# Mutational analysis of a nanobody designed against an RpoH/Rpb5 domain protein

The target was a protein containing the C-terminal domain of the DNA-directed RNA polymerase subunit RpoH/Rpb5, and the binder was a nanobody (VHH).

Target sequence: MIDVKKHFLVPECEIISEKEKEELFKKYGKSLKRYPKIFSTDPLVRAIGAKVGDIIKIYRKEPHLKKTKTIYYRVVVEAK

Starting nanobody: QVQLQESGGGLVQPGGSLRLSCAASGFISSDDVMIWVRQAPGEGREWVSSINLDGGPKYYADSVKGRFTIARDNVKNTLYLLMDSLKSDDTAVYYCARFRSRGRGRFSWGQGTQVTVSS

Co-folded model of the target and the binder:
Amino acid sequence: MIDVKKHFLVPECEIISEKEKEELFKKYGKSLKRYPKIFSTDPLVRAIGAKVGDIIKIYRKEPHLKKTKTIYYRVVVEAK
Amino acid sequence: QVQLQESGGGLVQPGGSLRLSCAASGFISSDDVMIWVRQAPGEGREWVSSINLDGGPKYYADSVKGRFTIARDNVKNTLYLLMDSLKSDDTAVYYCARFRSRGRGRFSWGQGTQVTVSS
């Protein structure tokens, strides 16, 4: 039987400042529906101590993009 | 700027206990989160436990809940990971990290300490 363990690998990320958050809202609007969400119970949120209302900026290396990191944003929302 | 140094790793039998320490030098604030991760050969850095320094909660990965305890000594600026009921699956290099949870958060990593659980 294959032993299936759930492991959370920590990505390169940061919680953006209030200034950067304001700049993001100026570019893309304040509607939270435009931002992908992450629950307060998510392992990433718990690992880095993010709080509801924080925006996490995640840097990911794309397999098809040499040396380039793609930026993803997630808005922390309350679970349920 | 912070520098982190782990210690307390070693060879232990299954079911045994270890206490890892992470001494921090440099600036640490109440906005920081202190984190333990581990890395087995050929794998990424698996999250183990976190403690918010603003008096907020402690969190544990499901694989270590009930066996590991994260603690902090604010006077000595030292983070601990108390590991009980160790299993072979816990074998890894354990790293502590500081993550700044407000503003432009960034990881600062320690050098790591080896934990080996073998009969």
């Amino acid at each position: 039987m294959i032993d299936v363990k759930k492991h959370f690998l920590v990505p390169e990320c940061e919680i953006i400042s209030e200034k950067e958050k304001e700049e993001l809202f100026k570019k893309y609007g304040k509607s939270l529906k435009r931002y992908p969400k992450i629950f307060s119970t998510d392992p990433l949120v718990r690992a880095i101590g993010a709080k509801v209302g924080d925006i996490i900026k995640i840097y990911r290396k794309e397999p098809h993009l040499k040396k380039t990191k793609t930026i993803y944003y997630r808005v922390v929302v309350e679970a349920k | 700027q912070v520098q982190l140094q782990e210690s307390g790793g070693g060879l232990v039998q299954p079911g045994g206990s270890l206490r890892l320490s992470c001494a921090a030098s440099g600036f640490i604030s109440s906005d920081d989160v202190m984190i333990w991760v581990r890395q087995a050969p050929g794998e990424g850095r698996e999250w183990v436990s976190s403690i918010n320094l603003d008096g907020g909660p402690k969190y544990y990965a499901d694989s270590v809940k009930g066996r590991f305890t994260i603690a902090r000594d604010n006077v000595k600026n030292t983070l601990y990971l108390l590991m009980d009921s160790l299993k072979s699956d816990d074998t890894a290099v354990y790293y502590c990290a500081r993550f700044r949870s407000r503003g432009r958060g960034r990881f600062s990593w320690g050098q790591g300490t080896q934990v080996t659980v073998s009969s």

The site on the target comprised a loop from His7 to Pro11, strand residues Cys13 to Ile15 and Asp54, a helical face bearing Pro43, Arg46, Ala47 and Ile48, and a loop from Gly49 to Lys51. Numbering is sequential along each chain and follows no antibody scheme.

In the starting model, nanobody framework residues Arg45 and Trp47 formed main-chain hydrogen bonds with target Val10 and Phe8, respectively. The Trp47 side chain lay against target Phe8 and the helix, and all three complementarity-determining regions (CDRs) also reached that helix.

All structures and binding effects described here were predicted by computation, and none was measured. Each mutant was made from, and compared with, the best design up to that point, called the template.

## R102Y

Arg102, in CDR3 of the nanobody, lay near target Lys51, which is also positively charged. Its replacement by tyrosine was computed to be favorable, and the mutant became the template.

Tyr102 made no persistent contact with the target, but nanobody Arg106 gained a salt bridge to target Glu14. The benefit probably came from relief of charge repulsion, perhaps helped by this new pairing elsewhere in the loop.

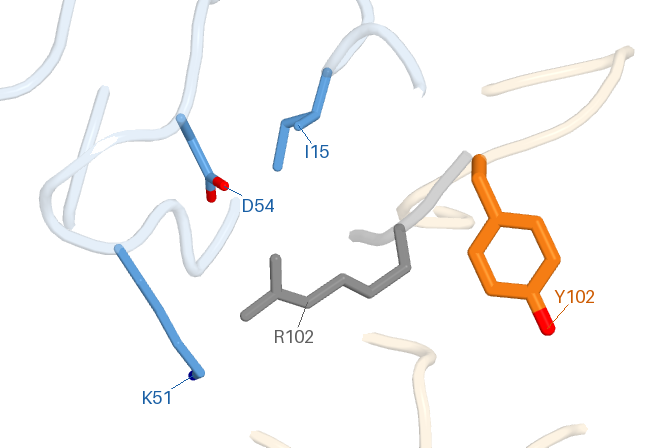
R102Y, with the old side chain in gray, the new one in orange, and target Ile15, Lys51 and Asp54 in blue. These views use one predicted model apiece and draw its polar contacts as dashes; the text counts only contacts that most of the models share.

## R106S

Arg106 of CDR3 now rested against target Glu14 and paired with its charge. When it was shortened to serine, the mutant ranked far lower.

The nanobody could no longer be placed reliably on the target. Serine has neither the charge nor the reach of arginine, so this template may have depended on the salt bridge to secure CDR3.

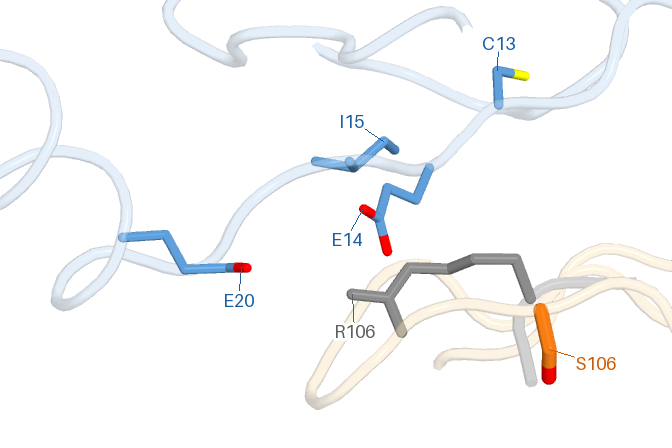
R106S superimposed on the template's pose, with target Cys13, Glu14, Ile15 and Glu20.

## S50A

Ser50 of CDR2 sat against target Ala47 and hydrogen-bonded to its backbone. The predicted effect of substituting alanine was strongly negative.

No dependable model of the complex emerged. Alanine differs from serine only in lacking the hydroxyl, which points to the hydrogen bond as an important attachment to the helix.

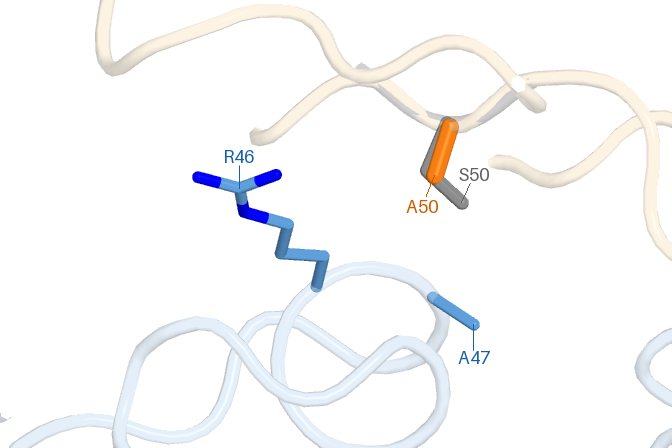
S50A overlaid on the template's pose, beside target Arg46 and Ala47.

## R106I

Isoleucine was substituted for nanobody Arg106, the salt-bridge partner of target Glu14. The mutation was computed to be highly unfavorable.

The binding geometry became uncertain. Isoleucine offers more nonpolar surface than serine, but this apparently could not stand in for a positive charge next to the glutamate.

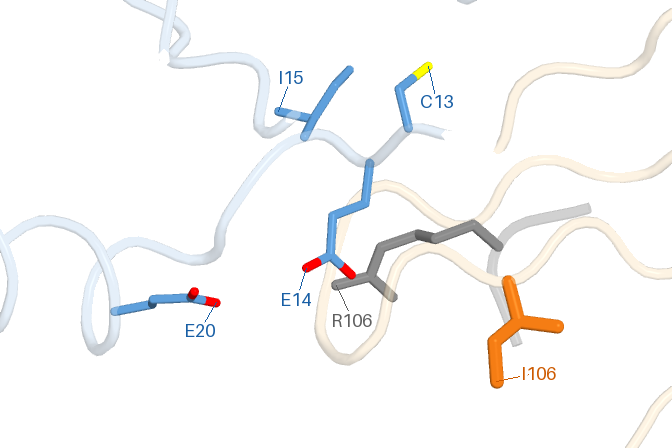
R106I near target Cys13, Glu14, Ile15 and Glu20.

## F107K

Phe107 of CDR3 was packed against target Val10, Cys13 and Ile48. With lysine in its place, the design ranked far below the template.

The prediction gave no trustworthy arrangement of the two proteins. These target residues form a nonpolar patch, where a lysine would probably lose hydration without finding a compensating charge.

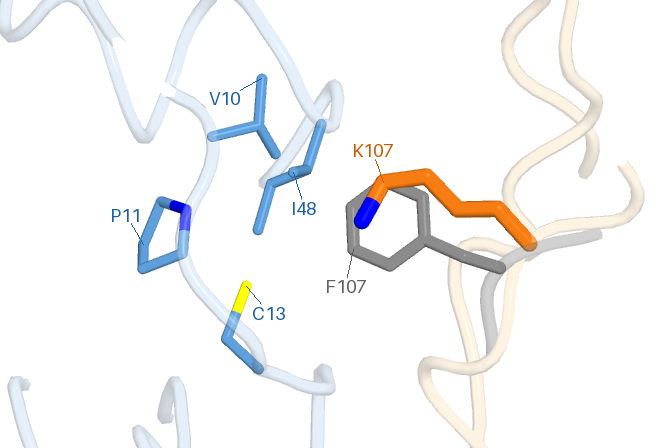
F107K among target Val10, Pro11, Cys13 and Ile48.

## F107V

The same phenylalanine, spanning target Val10, Cys13 and Ile48, was changed to valine. The predicted effect was large and negative.

The complex was poorly defined. Valine is hydrophobic but short and branched, so the patch seemed to require the reach or flat face of the ring as well as its nonpolar character.

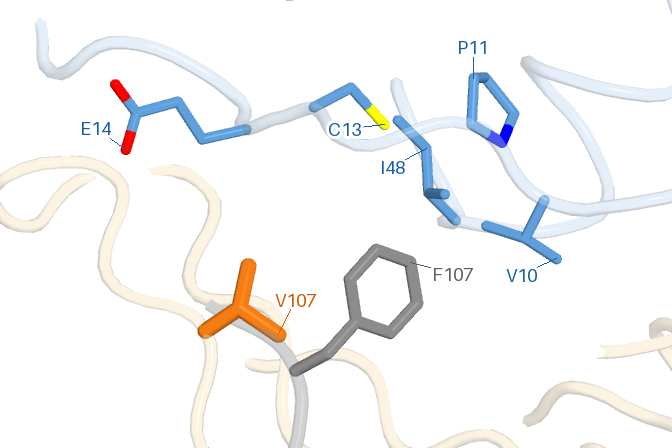
F107V with target Val10, Pro11, Cys13, Glu14 and Ile48.

## F107G

Mutation of nanobody Phe107 to glycine removed the whole side chain that had lain against target Val10, Cys13 and Ile48. This mutant ranked much lower.

No reliable binding mode was found. Loss of nonpolar packing is the simplest explanation shared with the lysine and valine mutants, although glycine may also have loosened CDR3.

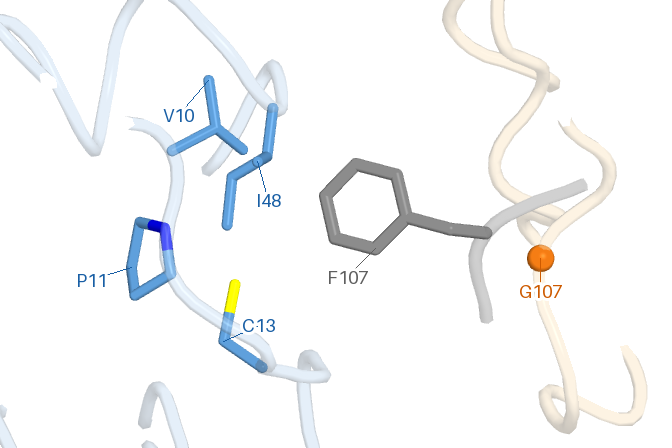
F107G placed on the template's pose, with target Val10, Pro11, Cys13 and Ile48.

## Y59E

Tyr59 of CDR2 lay against target Arg46. Exchanging it for glutamate was computed to be strongly unfavorable.

Glutamate can pair with arginine in principle, but the model was too uncertain to support such a contact. The broad aromatic surface probably suited Arg46 better than a flexible carboxylate that is costly to desolvate.

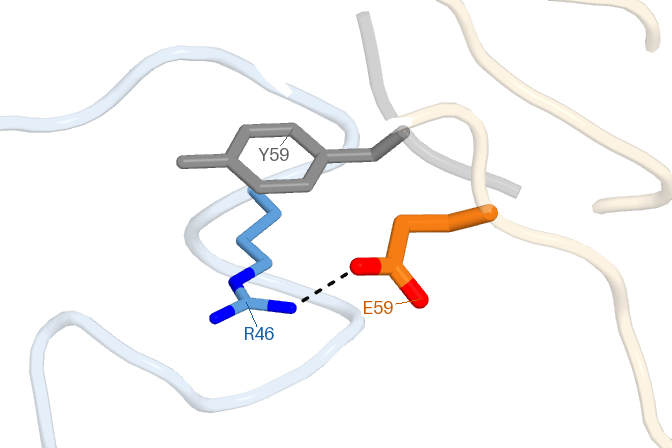
Y59E beside target Arg46.

## F99Y

Phe99 of CDR3 contacted target Cys13, Glu14 and Ile15 on the strand and Ile48 on the helix. The tyrosine mutant ranked far lower.

Its position on the target could not be established. Since tyrosine adds only a hydroxyl, the ring may have occupied a close-fitting space with no room or hydrogen-bonding partner for that group.

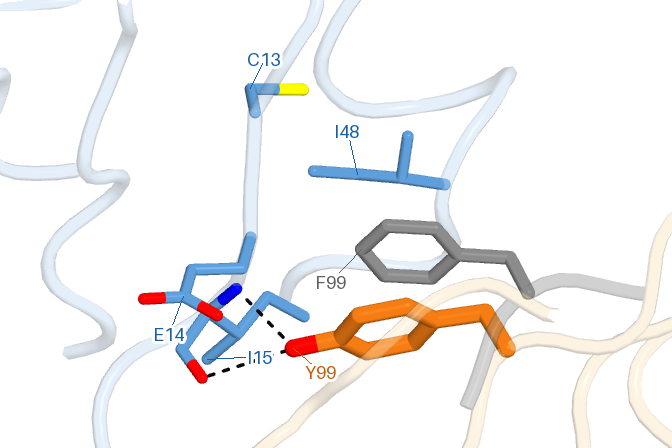
F99Y among target Cys13, Glu14, Ile15 and Ile48.

## I35V

Ile35 of CDR1 only grazed target Ala47. Trimming it to valine had a strongly negative predicted effect.

The mutant had no well-defined bound orientation, a result that so slight a contact does not explain. Ile35 may have supported neighboring side chains within the nanobody.

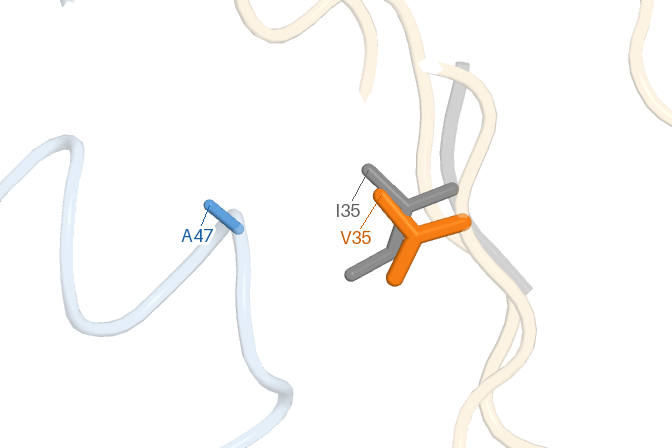
I35V near target Ala47.

## S50Q

Nanobody Ser50, hydrogen-bonded to the backbone of target Ala47, was replaced by glutamine. The change was computed to be very unfavorable.

No convincing complex was predicted. Glutamine can donate hydrogen bonds, but it was probably too long for this close approach. Taken with S50A, the result suggested a need for both small size and a polar group.

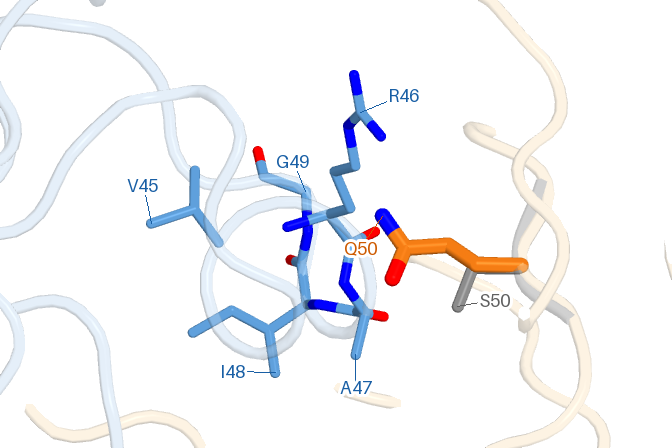
S50Q superimposed on the template's pose, with target residues Val45 to Gly49.

## R106L

Leucine was introduced in place of nanobody Arg106, which both touched target Glu14 and formed an ion pair with it. The mutant ranked much lower than the template.

Its contacts could not be assigned with confidence. Serine, isoleucine and leucine differ in shape but are all uncharged, which strengthened the inference that this template relied on the salt bridge.

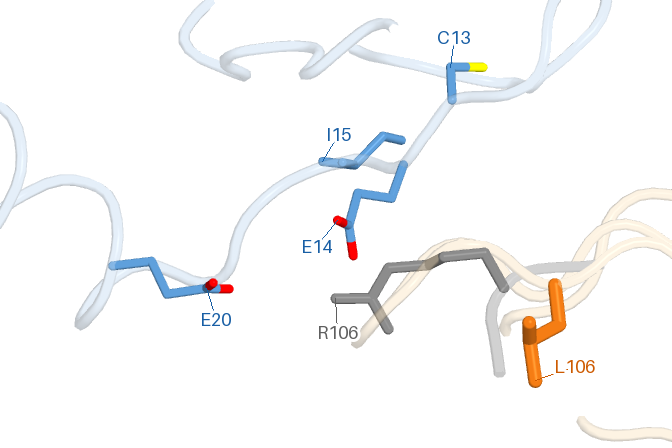
R106L alongside target Cys13, Glu14, Ile15 and Glu20.

## S101R

Ser101 of CDR3 had no consistent contact with the target. The predicted effect of arginine here was positive, and S101R joined R102Y in the template.

Arg101 packed against target Ile15 and Lys51, hydrogen-bonded to the backbone of target Gly49, and formed a salt bridge with target Asp54. Meanwhile, nanobody Arg106 lost its salt bridge to target Glu14. By reaching an acidic group beyond the range of serine, the new arginine appeared to give CDR3 a different anchor.

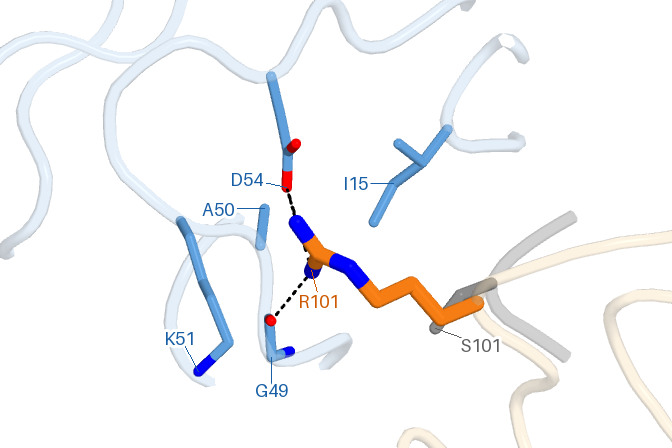
S101R with target Ile15, Gly49, Ala50, Lys51 and Asp54.

## R106Y

In the new template, nanobody Arg106 made only marginal contact with target Glu14. Mutation to tyrosine was computed to be highly unfavorable.

Tyr106 found no stable partner on the target, and its neighbor Phe107 lost contact with target Cys13. The bulky ring may have shifted the loop and so disturbed the packing of the adjacent residue.

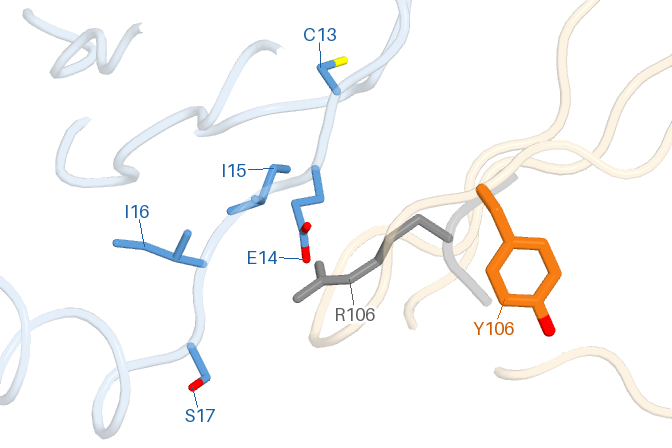
R106Y beside target residues Cys13 to Ser17.

## R106S in the presence of Arg101

Serine was again substituted for nanobody Arg106, which now merely brushed target Glu14. The mutant ranked higher and became the template.

Ser106 packed against Glu14, although nanobody Arg101 lost its hydrogen bond to target Gly49. With Arg101 paired to target Asp54, the charge at position 106 was probably dispensable, and a small residue could fit against the strand. The same mutation thus had opposite predicted effects in two backgrounds, an example of epistasis.

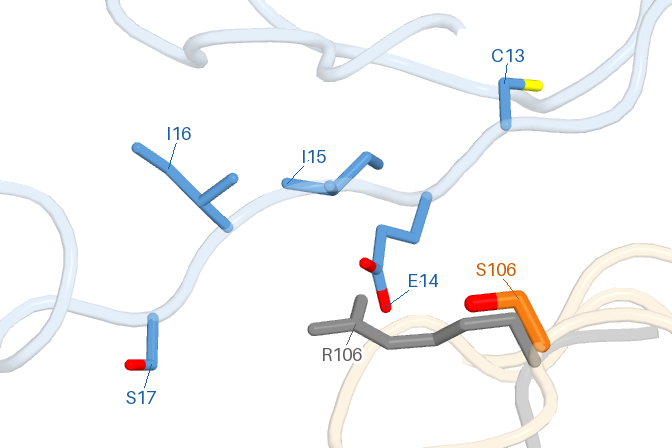
R106S beside target Cys13, Glu14, Ile15, Ile16 and Ser17.

## V33T

Val33 of CDR1 rested on target Ile48. Threonine, which has a similar shape, left the ranking essentially unchanged, and the template kept valine.

Thr33 contacted target Ile48 and Gly49 and hydrogen-bonded to the Ile48 backbone. The new bond may have done little more than repay the cost of removing water from the hydroxyl.

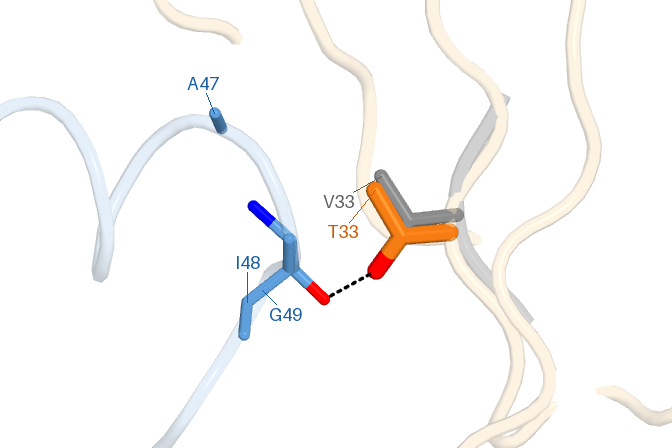
V33T near target Ala47, Ile48 and Gly49.

## F99Y in the presence of Arg101 and Ser106

Nanobody Phe99 still lay against target Cys13, Glu14, Ile15 and Ile48 when it was again changed to tyrosine. The predicted effect was strongly negative.

As before, the bound arrangement was unresolved. Intolerance of the hydroxyl in both backgrounds suggested a constraint in the immediate surroundings of the ring.

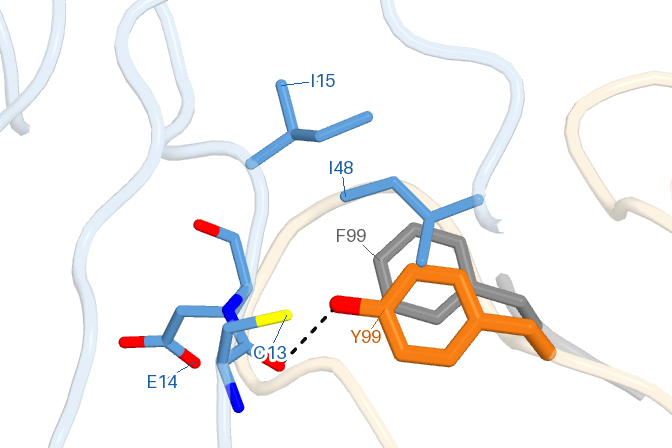
F99Y with target Cys13, Glu14, Ile15 and Ile48.

## Y59F

Nanobody Tyr59, in contact with target Arg46, was converted to phenylalanine. The mutation was computed to be roughly neutral and was not carried forward.

Phe59 preserved the packing against Arg46. Together with Y59E, this implied that the ring mattered and the hydroxyl contributed little.

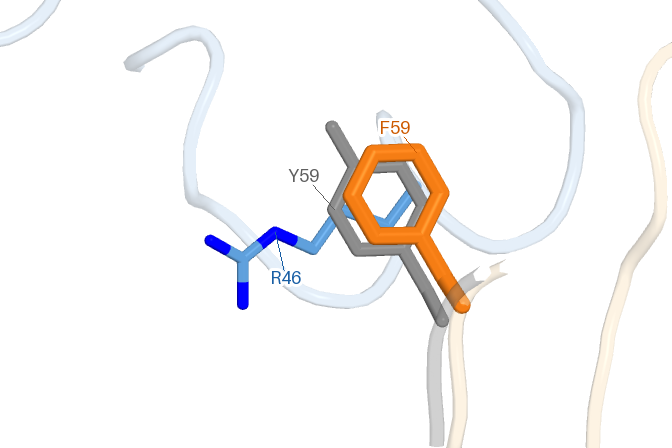
Y59F next to target Arg46.

## The final design: S101R, R102Y and R106S

The highest-ranking sequence was: QVQLQESGGGLVQPGGSLRLSCAASGFISSDDVMIWVRQAPGEGREWVSSINLDGGPKYYADSVKGRFTIARDNVKNTLYLLMDSLKSDDTAVYYCARFRRYGRGSFSWGQGTQVTVSS

With these three CDR3 mutations, the design ranked far higher than the starting nanobody. Its interface was predicted with moderate confidence.

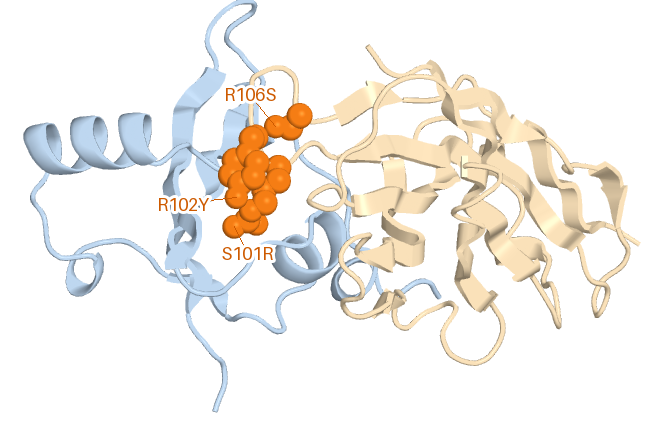
The final complex, with the target in pale blue, the nanobody in pale orange, and the side chains changed by S101R, R102Y and R106S as orange spheres.

## What the predictions favor at this site

The predictions favored aromatic packing at the center of the interface: nanobody Phe99 and Phe107 against the surface around target Cys13 and Ile48, and tyrosine or phenylalanine at position 59 against target Arg46. They also favored a small hydrogen-bond donor, Ser50, at target Ala47, and isoleucine over valine at nanobody position 35. Position 33 accepted valine or threonine. The main-chain bonds of framework Arg45 and Trp47 and the salt bridge from nanobody Asp54 to target Lys51 appeared in both the starting and final models, but were not tested by mutation.

In CDR3, the preferred arrangement placed an arginine at position 101 to reach target Asp54, an uncharged tyrosine at 102, and a small serine at 106, the last only once Arg101 was present. The changes to avoid, according to the predictions, were a hydroxyl on the ring at 99, a small or charged residue at 107, glutamate at 59, alanine or glutamine at 50, tyrosine at 106, and removal of Arg106 while it supplied the only salt bridge between CDR3 and the target.